The target was a bacterial nucleotidyltransferase.

Target sequence: MSRLTNILAKLRAHEVELRERGVVHVAVFGSVVRSEHRADSDVDLFVDLTPKVADDFFAYAGIAADLEQIVGQEVDVARRDRLRAHVRPSAEAQAVYAF

Starting minibinder: SKEAEIAALQQKIADLKAEFKTKMAQFPGIVKRKLGEASGSSGQAIEELKAHLRRMRKAIISFPQREIGNTKEQIQEVKNQ

A model of the two together, with the target as the first chain:
């Protein structure tokens, strides 16, 4: 089972919980999706959040902590709407959504 | 103008740094509250909560740095126009 498939399964298993926390979407992008990762590389995730949670810094930090625990690996969590302009189109095009 | 755009972006960086300092000052109170709410929990549940709080602290440190980096890049883009 690929690293990507395993990560997606873990995220999908927690979809109801994450949605209750204000997560609208979670996607994997970057080297894990391209199969160019090393075993020690962080997992790149981006999220869409409800406006209430996006404006609550500690709620967002808690979501990032939850995502790392769920994945069981180091993650690099970013908001999709805060990705750098030159990165965002590529990240969105390659992304594989858990939900 | 370019100068006005750069000044606005520089102010955004200053605001992000100030917000980071405020959030870091607030976090110990959040830690105390969450650990207090868990006072009847098992030793394992308390250790899991502590691990969660450590991950939150990591995110609190890293999120402003990402936003500051993005804003610095925008400044460079304006300068290159």
């Amino acid at each position: 089972m690929s690293r990507l498939t395993n990560i997606l399964a873990k995220l999908r298993a927690h979809e109801v919980e994450l949605r209750e926390r204000g997560v609208v979407h979670v996607a994997v992008f970057g080297s894990v999706v391209r199969s160019e990762h090393r075993a020690d590389s962080d997992v790149d995730l981006f999220v869409d959040l409800t406006p209430k949670v996006a404006d609550d810094f500690f709620a967002y930090a808690g979501i990032a902590a939850d995502l790392e625990q769920i994945v069981g690996q180091e993650v690099d969590v970013a908001r999709r709407d805060r990705l750098r302009a030159h990165v965002r189109p590529s990240a969105e095009a390659q992304a594989v959504y858990a939900f | 103008s370019k100068e006005a755009e750069i000044a606005a972006l520089q102010q955004k960086i200053a605001d992000l740094k100030a917000e980071f300092k405020t959030k870091m000052a607030q976090f110990p109170g959040i830690v105390k509250r969450k650990l207090g709410e868990a006072s009847g929990s098992s030793g394992q549940a308390i250790e899991e909560l502590k691990a969660h709080l450590r991950r939150m602290r990591k995110a609190i440190i890293s999120f402003p740095q990402r936003e500051i980096g993005n804003t610095k890049e925008q400044i460079q883009e304006v300068k290159n126009q």

All structures here were modelled, and every effect on binding is a prediction rather than a measurement.

## Trial 1

K23Y + M56V replaced binder Lys23, which lay against target Phe57 and Phe58, and Met56, which touched target Phe58, Ala61 and Gly62. Predicted affinity was far lower. Tyr23 kept both aromatic partners, but Val56 reached only Ala61, and binder Phe27, His52 and Phe63 also lost some packing. Valine may have been too short, though tyrosine could have contributed.

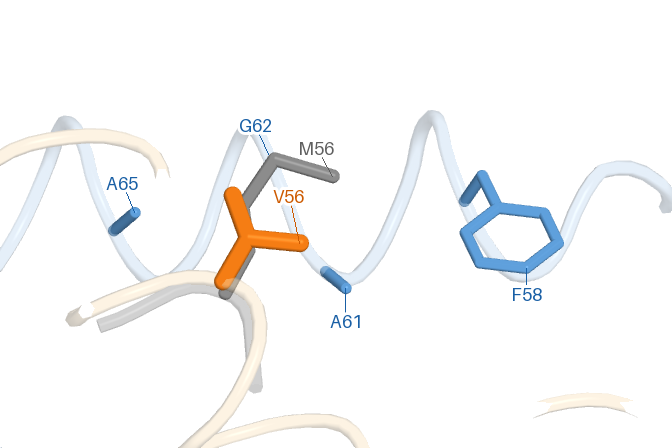
M56V beside target Phe58, Ala61, Gly62 and Ala65, with the old side chain gray, the new one orange and target residues blue. Only one of the repeated predictions is pictured each time, with dashes for its possible hydrogen bonds; the text goes by what most predictions agree on, which may be fewer bonds.

## Trial 2

Binder His52 touched target Gly62 and Ala65 and hydrogen-bonded to Asp66, while binder Phe63 covered target Phe57, Tyr60, Ala61 and Ala64. With H52F + F63A, the modelled interface deteriorated sharply. No reliable binding position emerged, plausibly because phenylalanine could not replace the hydrogen bond and alanine left a hydrophobic patch uncovered.

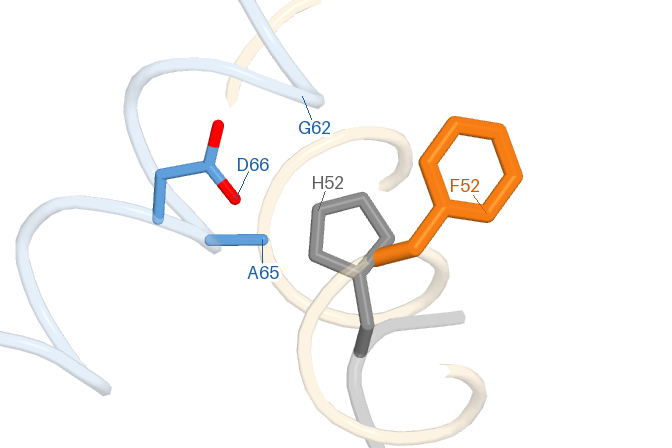
H52F, overlaid on the earlier pose, with target Gly62, Ala65 and Asp66.

## Trial 3

K58N + E73Q neutralized binder Lys58, salt-bridged to target Glu68 and Glu74, and Glu73, salt-bridged to target Arg84. The variant came out far behind in the prediction. Gln73 still hydrogen-bonded to Arg84, whereas Asn58 had no lasting partner, suggesting that the acidic pair needed a long, positive side chain.

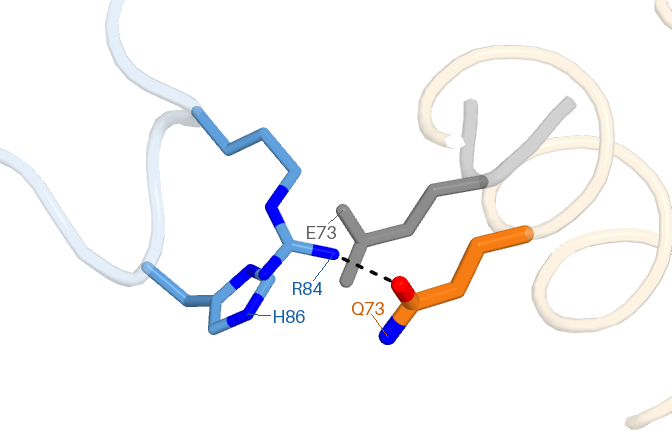
E73Q with target Arg84 and His86.

## Trial 4

Q26N + E67D shortened binder Gln26, which rested on target Phe58, and Glu67, which paired with target Arg82. This design was predicted to bind more weakly. Asp67 preserved the salt bridge, but Asn26 fell out of contact, so reduced coverage of Phe58 was the likelier cause.

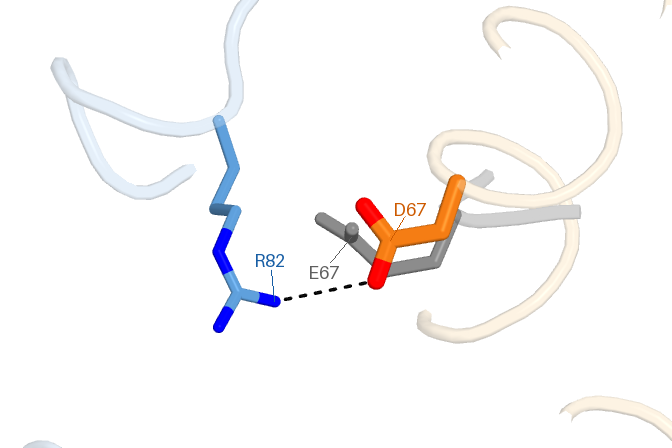
E67D with target Arg82.

## Trial 5

In K17E + R55L, binder Lys17 had no stable target contact, while Arg55 lay along target Ala65, Glu68 and Gln69, with a salt bridge to Glu68 and a hydrogen bond to Gln69. Predicted affinity was higher, and this became the running best. Leu55 kept the packing without the polar bonds, and Glu17 stayed off the interface. Binder His52 gained contact with target Gln69 and a hydrogen bond to the Gly62 backbone. The helices may have fitted together better, but neither swap was isolated.

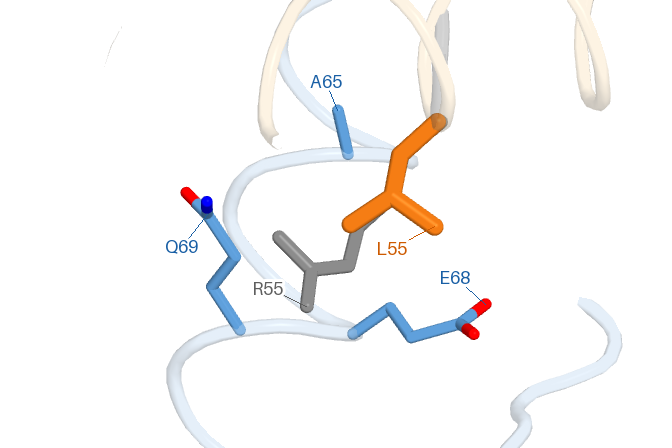
R55L with target Ala65, Glu68 and Gln69.

## Trial 6

F27I + R66Y altered binder Phe27, a partner of target Phe58, and Arg66, which salt-bridged target Asp76, hydrogen-bonded to the Val77 backbone and touched Ala78. The pair was computed to be strongly unfavorable. The binder could not be placed with confidence, leaving it unclear whether the loss of the aromatic ring or of the arginine mattered more.

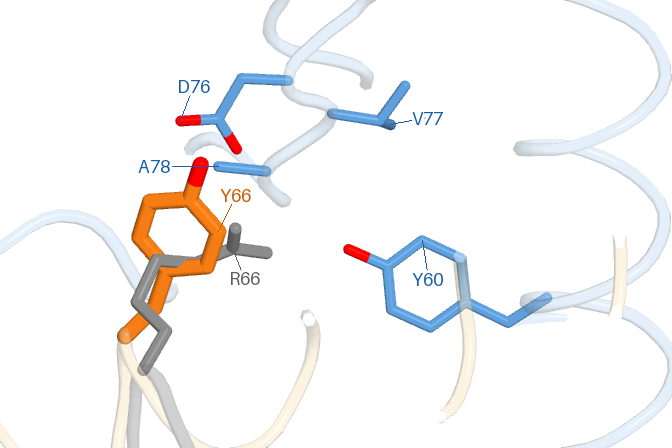
R66Y, overlaid on the earlier pose, with target Tyr60, Asp76, Val77 and Ala78.

## Trial 7

Binder Ala59 sat against target Ala61, and binder Phe63 against target Phe57, Tyr60 and Ala64. A59D + F63W gave a far lower predicted affinity and no dependable pose. Aspartate may have brought charge onto a nonpolar surface, and tryptophan may have overfilled the adjoining space.

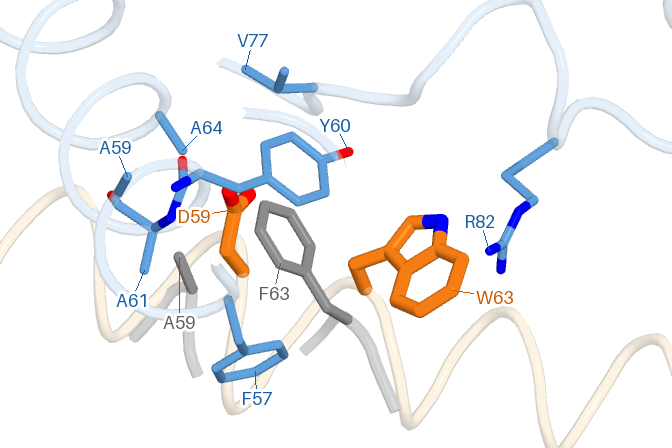
F63W and A59D, overlaid on the earlier pose, with target Phe57, Tyr60, Ala61 and Ala64.

## Trial 8

A59L + R66N enlarged binder Ala59, next to target Ala61, and shortened Arg66, which engaged target Asp76, Val77 and Ala78. The modelled interface deteriorated greatly, and the binder's placement was uncertain. Crowding by leucine was a possible cause, alongside the removal of arginine's charge and reach.

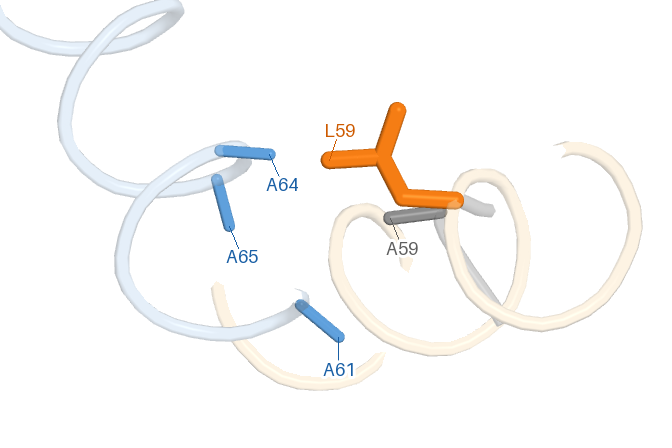
A59L with target Ala61, Ala64 and Ala65.

## Trial 9

K58Q + R66Y changed binder Lys58, then paired with target Glu68, and Arg66, the partner of target Asp76, Val77 and Ala78. Much weaker binding was predicted. Gln58 held no contact, Tyr66 only grazed target Arg82, Leu83 and Arg84, and binder Met56 left target Phe58. Giving up both positive charges opposite acidic residues probably hurt.

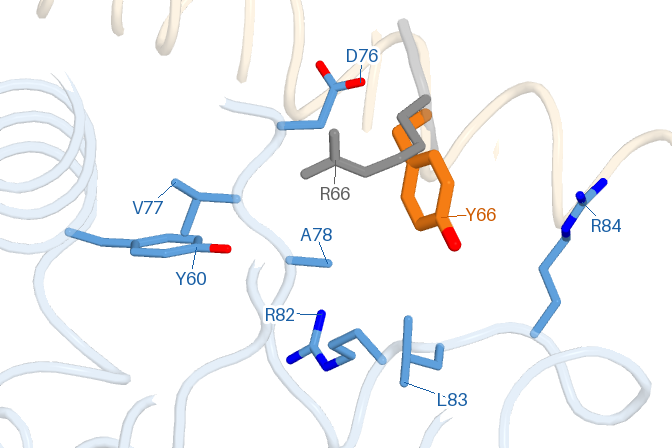
R66Y with target Asp76, Val77, Ala78, Arg82, Leu83 and Arg84.

## Trial 10

Before F63Y + E73W, binder Phe63 contacted target Phe57, Tyr60 and Ala64, and Glu73 leaned on and salt-bridged target Arg84. The variant came out behind in the prediction. Trp73 moved to target His86, packing and hydrogen-bonding there. Tyr63 retained the aromatic partners but not Ala64, and binder Met56 lost target Phe58. The added hydroxyl perhaps suited this nonpolar site poorly.

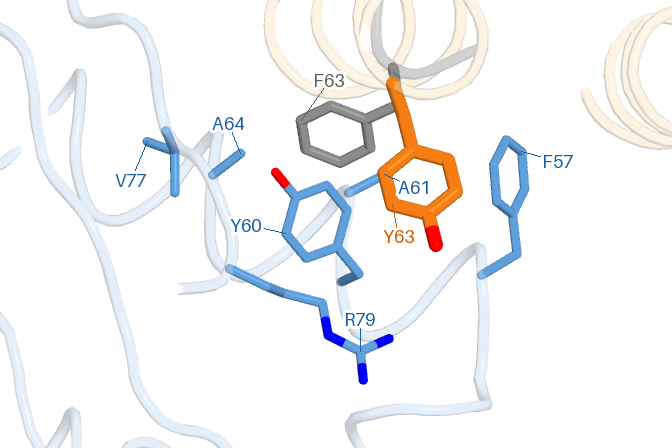
F63Y with target Phe57, Tyr60, Ala61 and Ala64.

## Trial 11

P64F + N70D replaced binder Pro64, against target Phe57, and Asn70, against target Arg84. The modelled interface improved, and both swaps entered the running best. Each new residue kept its predecessor's partner. Binder Phe63 traded target Ala64 for Arg82, and Met56 lost target Phe58. Removing proline may have steadied the helix, and aspartate may have complemented Arg84, although no salt bridge appeared between them.

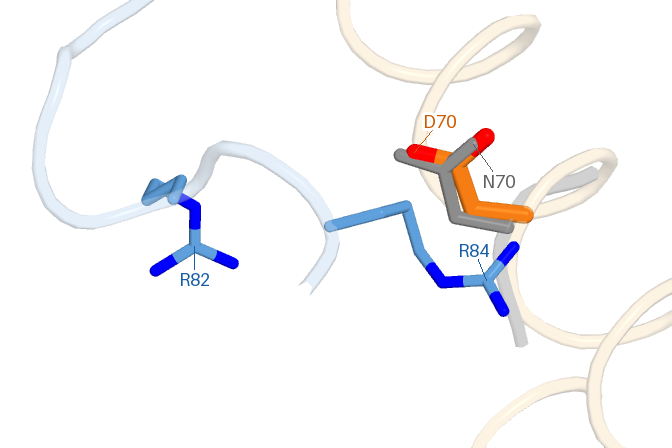
N70D with target Arg82 and Arg84.

## Trial 12

H52Y + A59R changed binder His52, which hydrogen-bonded to target Asp66 and the Gly62 backbone and touched Ala65 and Gln69, and Ala59, which faced target Ala61. Predicted affinity was lower. Tyr52 exchanged the Asp66 hydrogen bond for one to target Arg21. Arg59 reached target Ala64 and Ala65, salt-bridged Glu68 and bonded to the Val75 backbone. Binder Met56 and Ile60 gained packing, but Phe63 and Glu67 lost target Arg82, and Arg66 lost target Ala78. The larger residues may have shifted the helix, offsetting their new contacts.

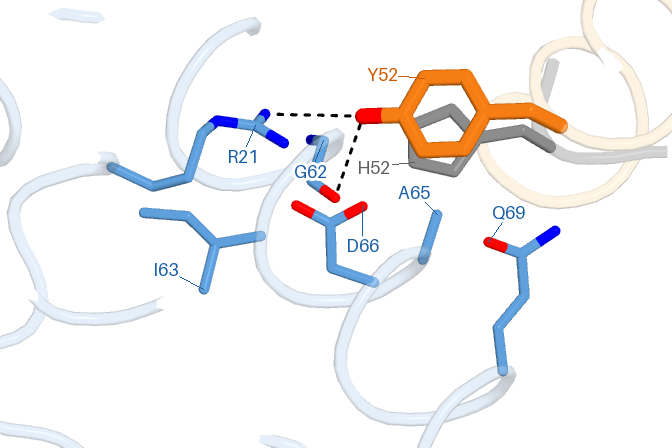
H52Y with target Arg21, Gly62, Ala65, Asp66 and Gln69.

## Trial 13

A14V + I60T involved binder Ala14, which had no persistent target contact, and Ile60, which touched target Phe57 and Phe58. Predicted affinity barely moved, and the running best stood. Val14 remained uninvolved and Thr60 kept only Phe57, so this position's contact with Phe58 seemed dispensable.

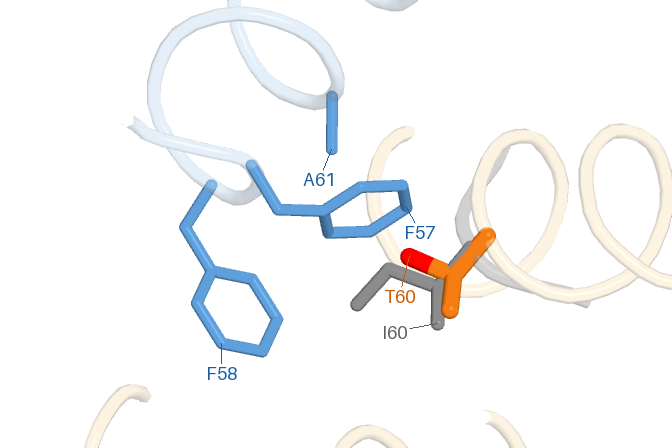
I60T with target Phe57, Phe58 and Ala61.

## Trial 14

R66Y + E73K replaced binder Arg66, engaged with target Asp76, Val77 and Ala78, and Glu73, paired with target Arg84. The variant came out about level in the prediction and was not retained. Neither new residue held a contact, and binder Phe63 lost target Arg82. The contacts did not explain this tolerance, which showed that Arg66 was not essential in every background.

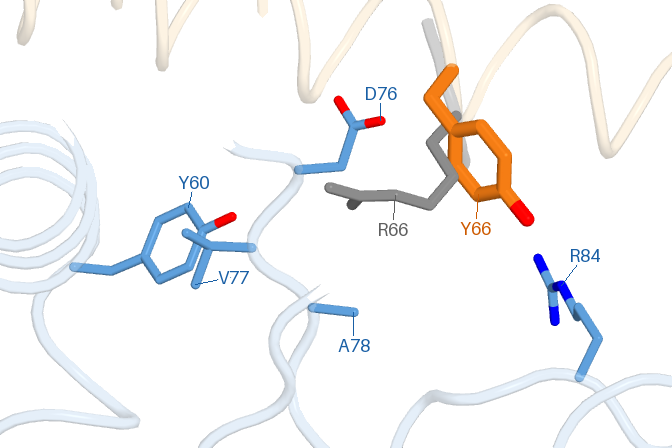
R66Y with target Tyr60, Asp76, Val77, Ala78 and Arg84.

## Trial 15

Binder Lys23 lay across target Phe57 and Phe58, and binder Lys58 bridged target Glu68 and Glu74. K23Q + K58A was predicted to bind much more weakly. Gln23 kept both partners, but Ala58 had none. Binder Gln26 lost target Phe58, while Ile60 gained target Ala61. Together with trials 3 and 9, this pointed to the lysine's charge at position 58, though it was never changed alone.

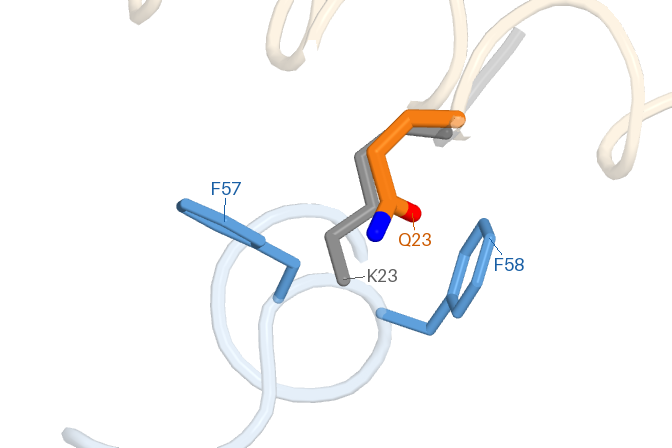
K23Q with target Phe57 and Phe58.

## Trial 16

I60F + F63M altered binder Ile60, on target Phe57 and Phe58, and Phe63, on target Phe57, Tyr60 and Arg82. The combination was computed to be highly unfavorable. Phe60 added contact with target Ala61, while Met63 lost Arg82. A ring at position 60 apparently could not substitute for one at 63, and may itself have caused crowding.

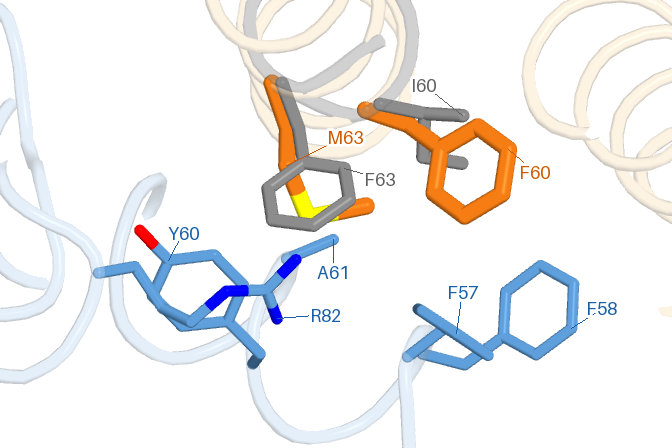
F63M and I60F with target Phe57, Phe58, Tyr60, Ala61 and Arg82.

## Trial 17

In L55R + Q74E, binder Leu55 lay along target Ala65, Glu68 and Gln69, and Gln74 just brushed target Arg84. Predicted affinity was essentially unchanged, so the running best remained. Arg55 kept the packing and hydrogen-bonded to Gln69, which binder His52 no longer touched, while Glu74 stayed marginal. Either side chain appeared to serve at position 55, cautioning against crediting leucine alone in trial 5.

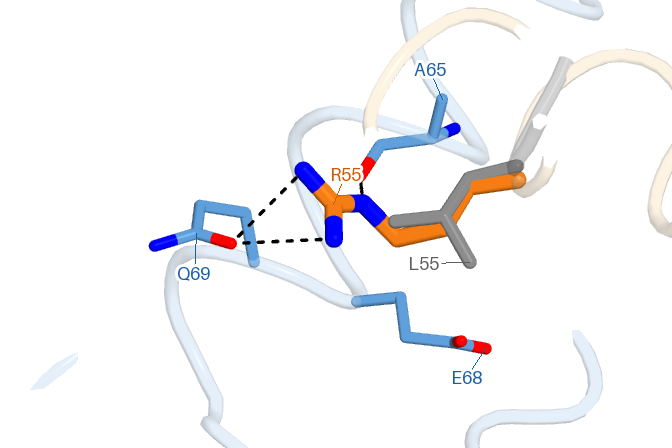
L55R with target Ala65, Glu68 and Gln69.

## Trial 18

P28A + F64M changed binder Pro28, which lacked a stable target contact, and Phe64, which touched target Phe57. The design was predicted to bind more tightly and became the running best. Met64 still met Phe57, and Ala28 stayed off the interface. Binder Ile60 gained target Ala61, Phe63 traded target Arg82 for Ala61 and Ala64, and His52 lost target Gln69. Flexible methionine, a more regular first helix, or both may have let the hydrophobic face settle closer.

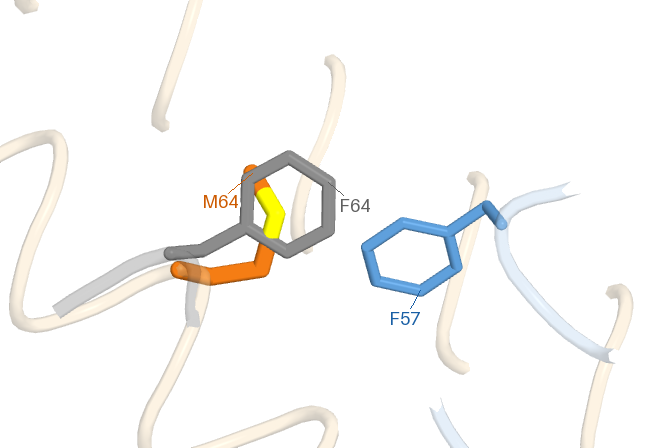
F64M with target Phe57.

## Trial 19

E67A + E73Q removed the charges of binder Glu67 and Glu73, salt-bridged to target Arg82 and Arg84 respectively. The modelled interface neither improved nor deteriorated appreciably, and the swaps were not kept. Ala67 lost contact and Gln73 only skimmed Arg84, suggesting that these bridges to target loops contributed little.

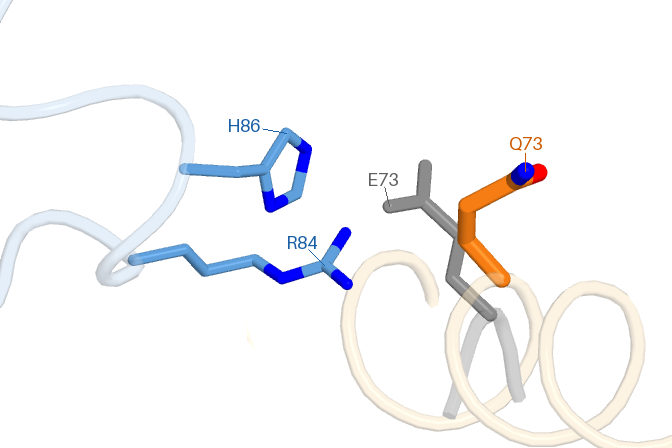
E73Q with target Arg84 and His86.

## What the predictions favored

The best design overall came from trial 18 and carried K17E + P28A + R55L + P64M + N70D. It had a confidently modelled interface and a far higher predicted affinity than the start.

Final sequence: SKEAEIAALQQKIADLEAEFKTKMAQFAGIVKRKLGEASGSSGQAIEELKAHLRLMRKAIISFMQREIGDTKEQIQEVKNQ

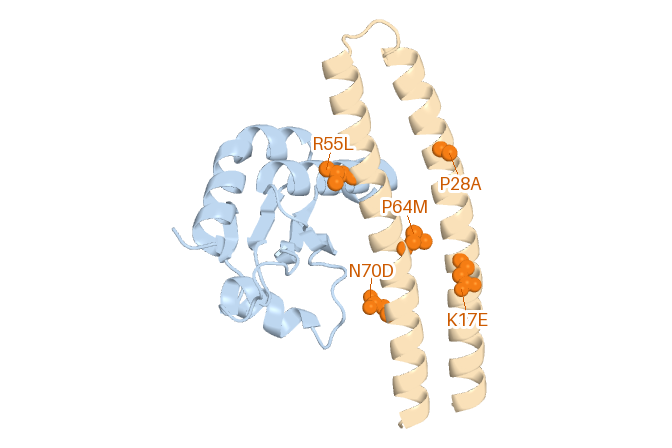
The final complex, with the target pale blue, the binder pale orange and side chains that differ from the start as orange spheres.

Because swaps came in pairs, preferences at single positions remained inferences. The predictions favored hydrophobic coverage of the target helix bearing Phe57, Phe58, Tyr60 and Ala61. On the binder, this meant phenylalanine at 63, methionine at 56 and 64, and modest bulk at 60, with Lys23, Gln26, Phe27 and Ile30 gathered around target Phe58. Binder position 59 fared best as alanine, and 55 accepted leucine or arginine.

Among polar contacts, the predictions favored binder Lys58 opposite target Glu68 and Glu74, and His52 opposite target Asp66. Binder Arg66, facing target Asp76, was the safer choice but not indispensable. Near target Arg82 and Arg84, binder Asp70 arrived with a predicted gain, whereas the charges at 67 and 73 seemed optional. The predictions argued against neutralizing binder Lys58, replacing Phe63, enlarging Ala59 or shortening the side chains around target Phe58 at positions 26, 27 and 56.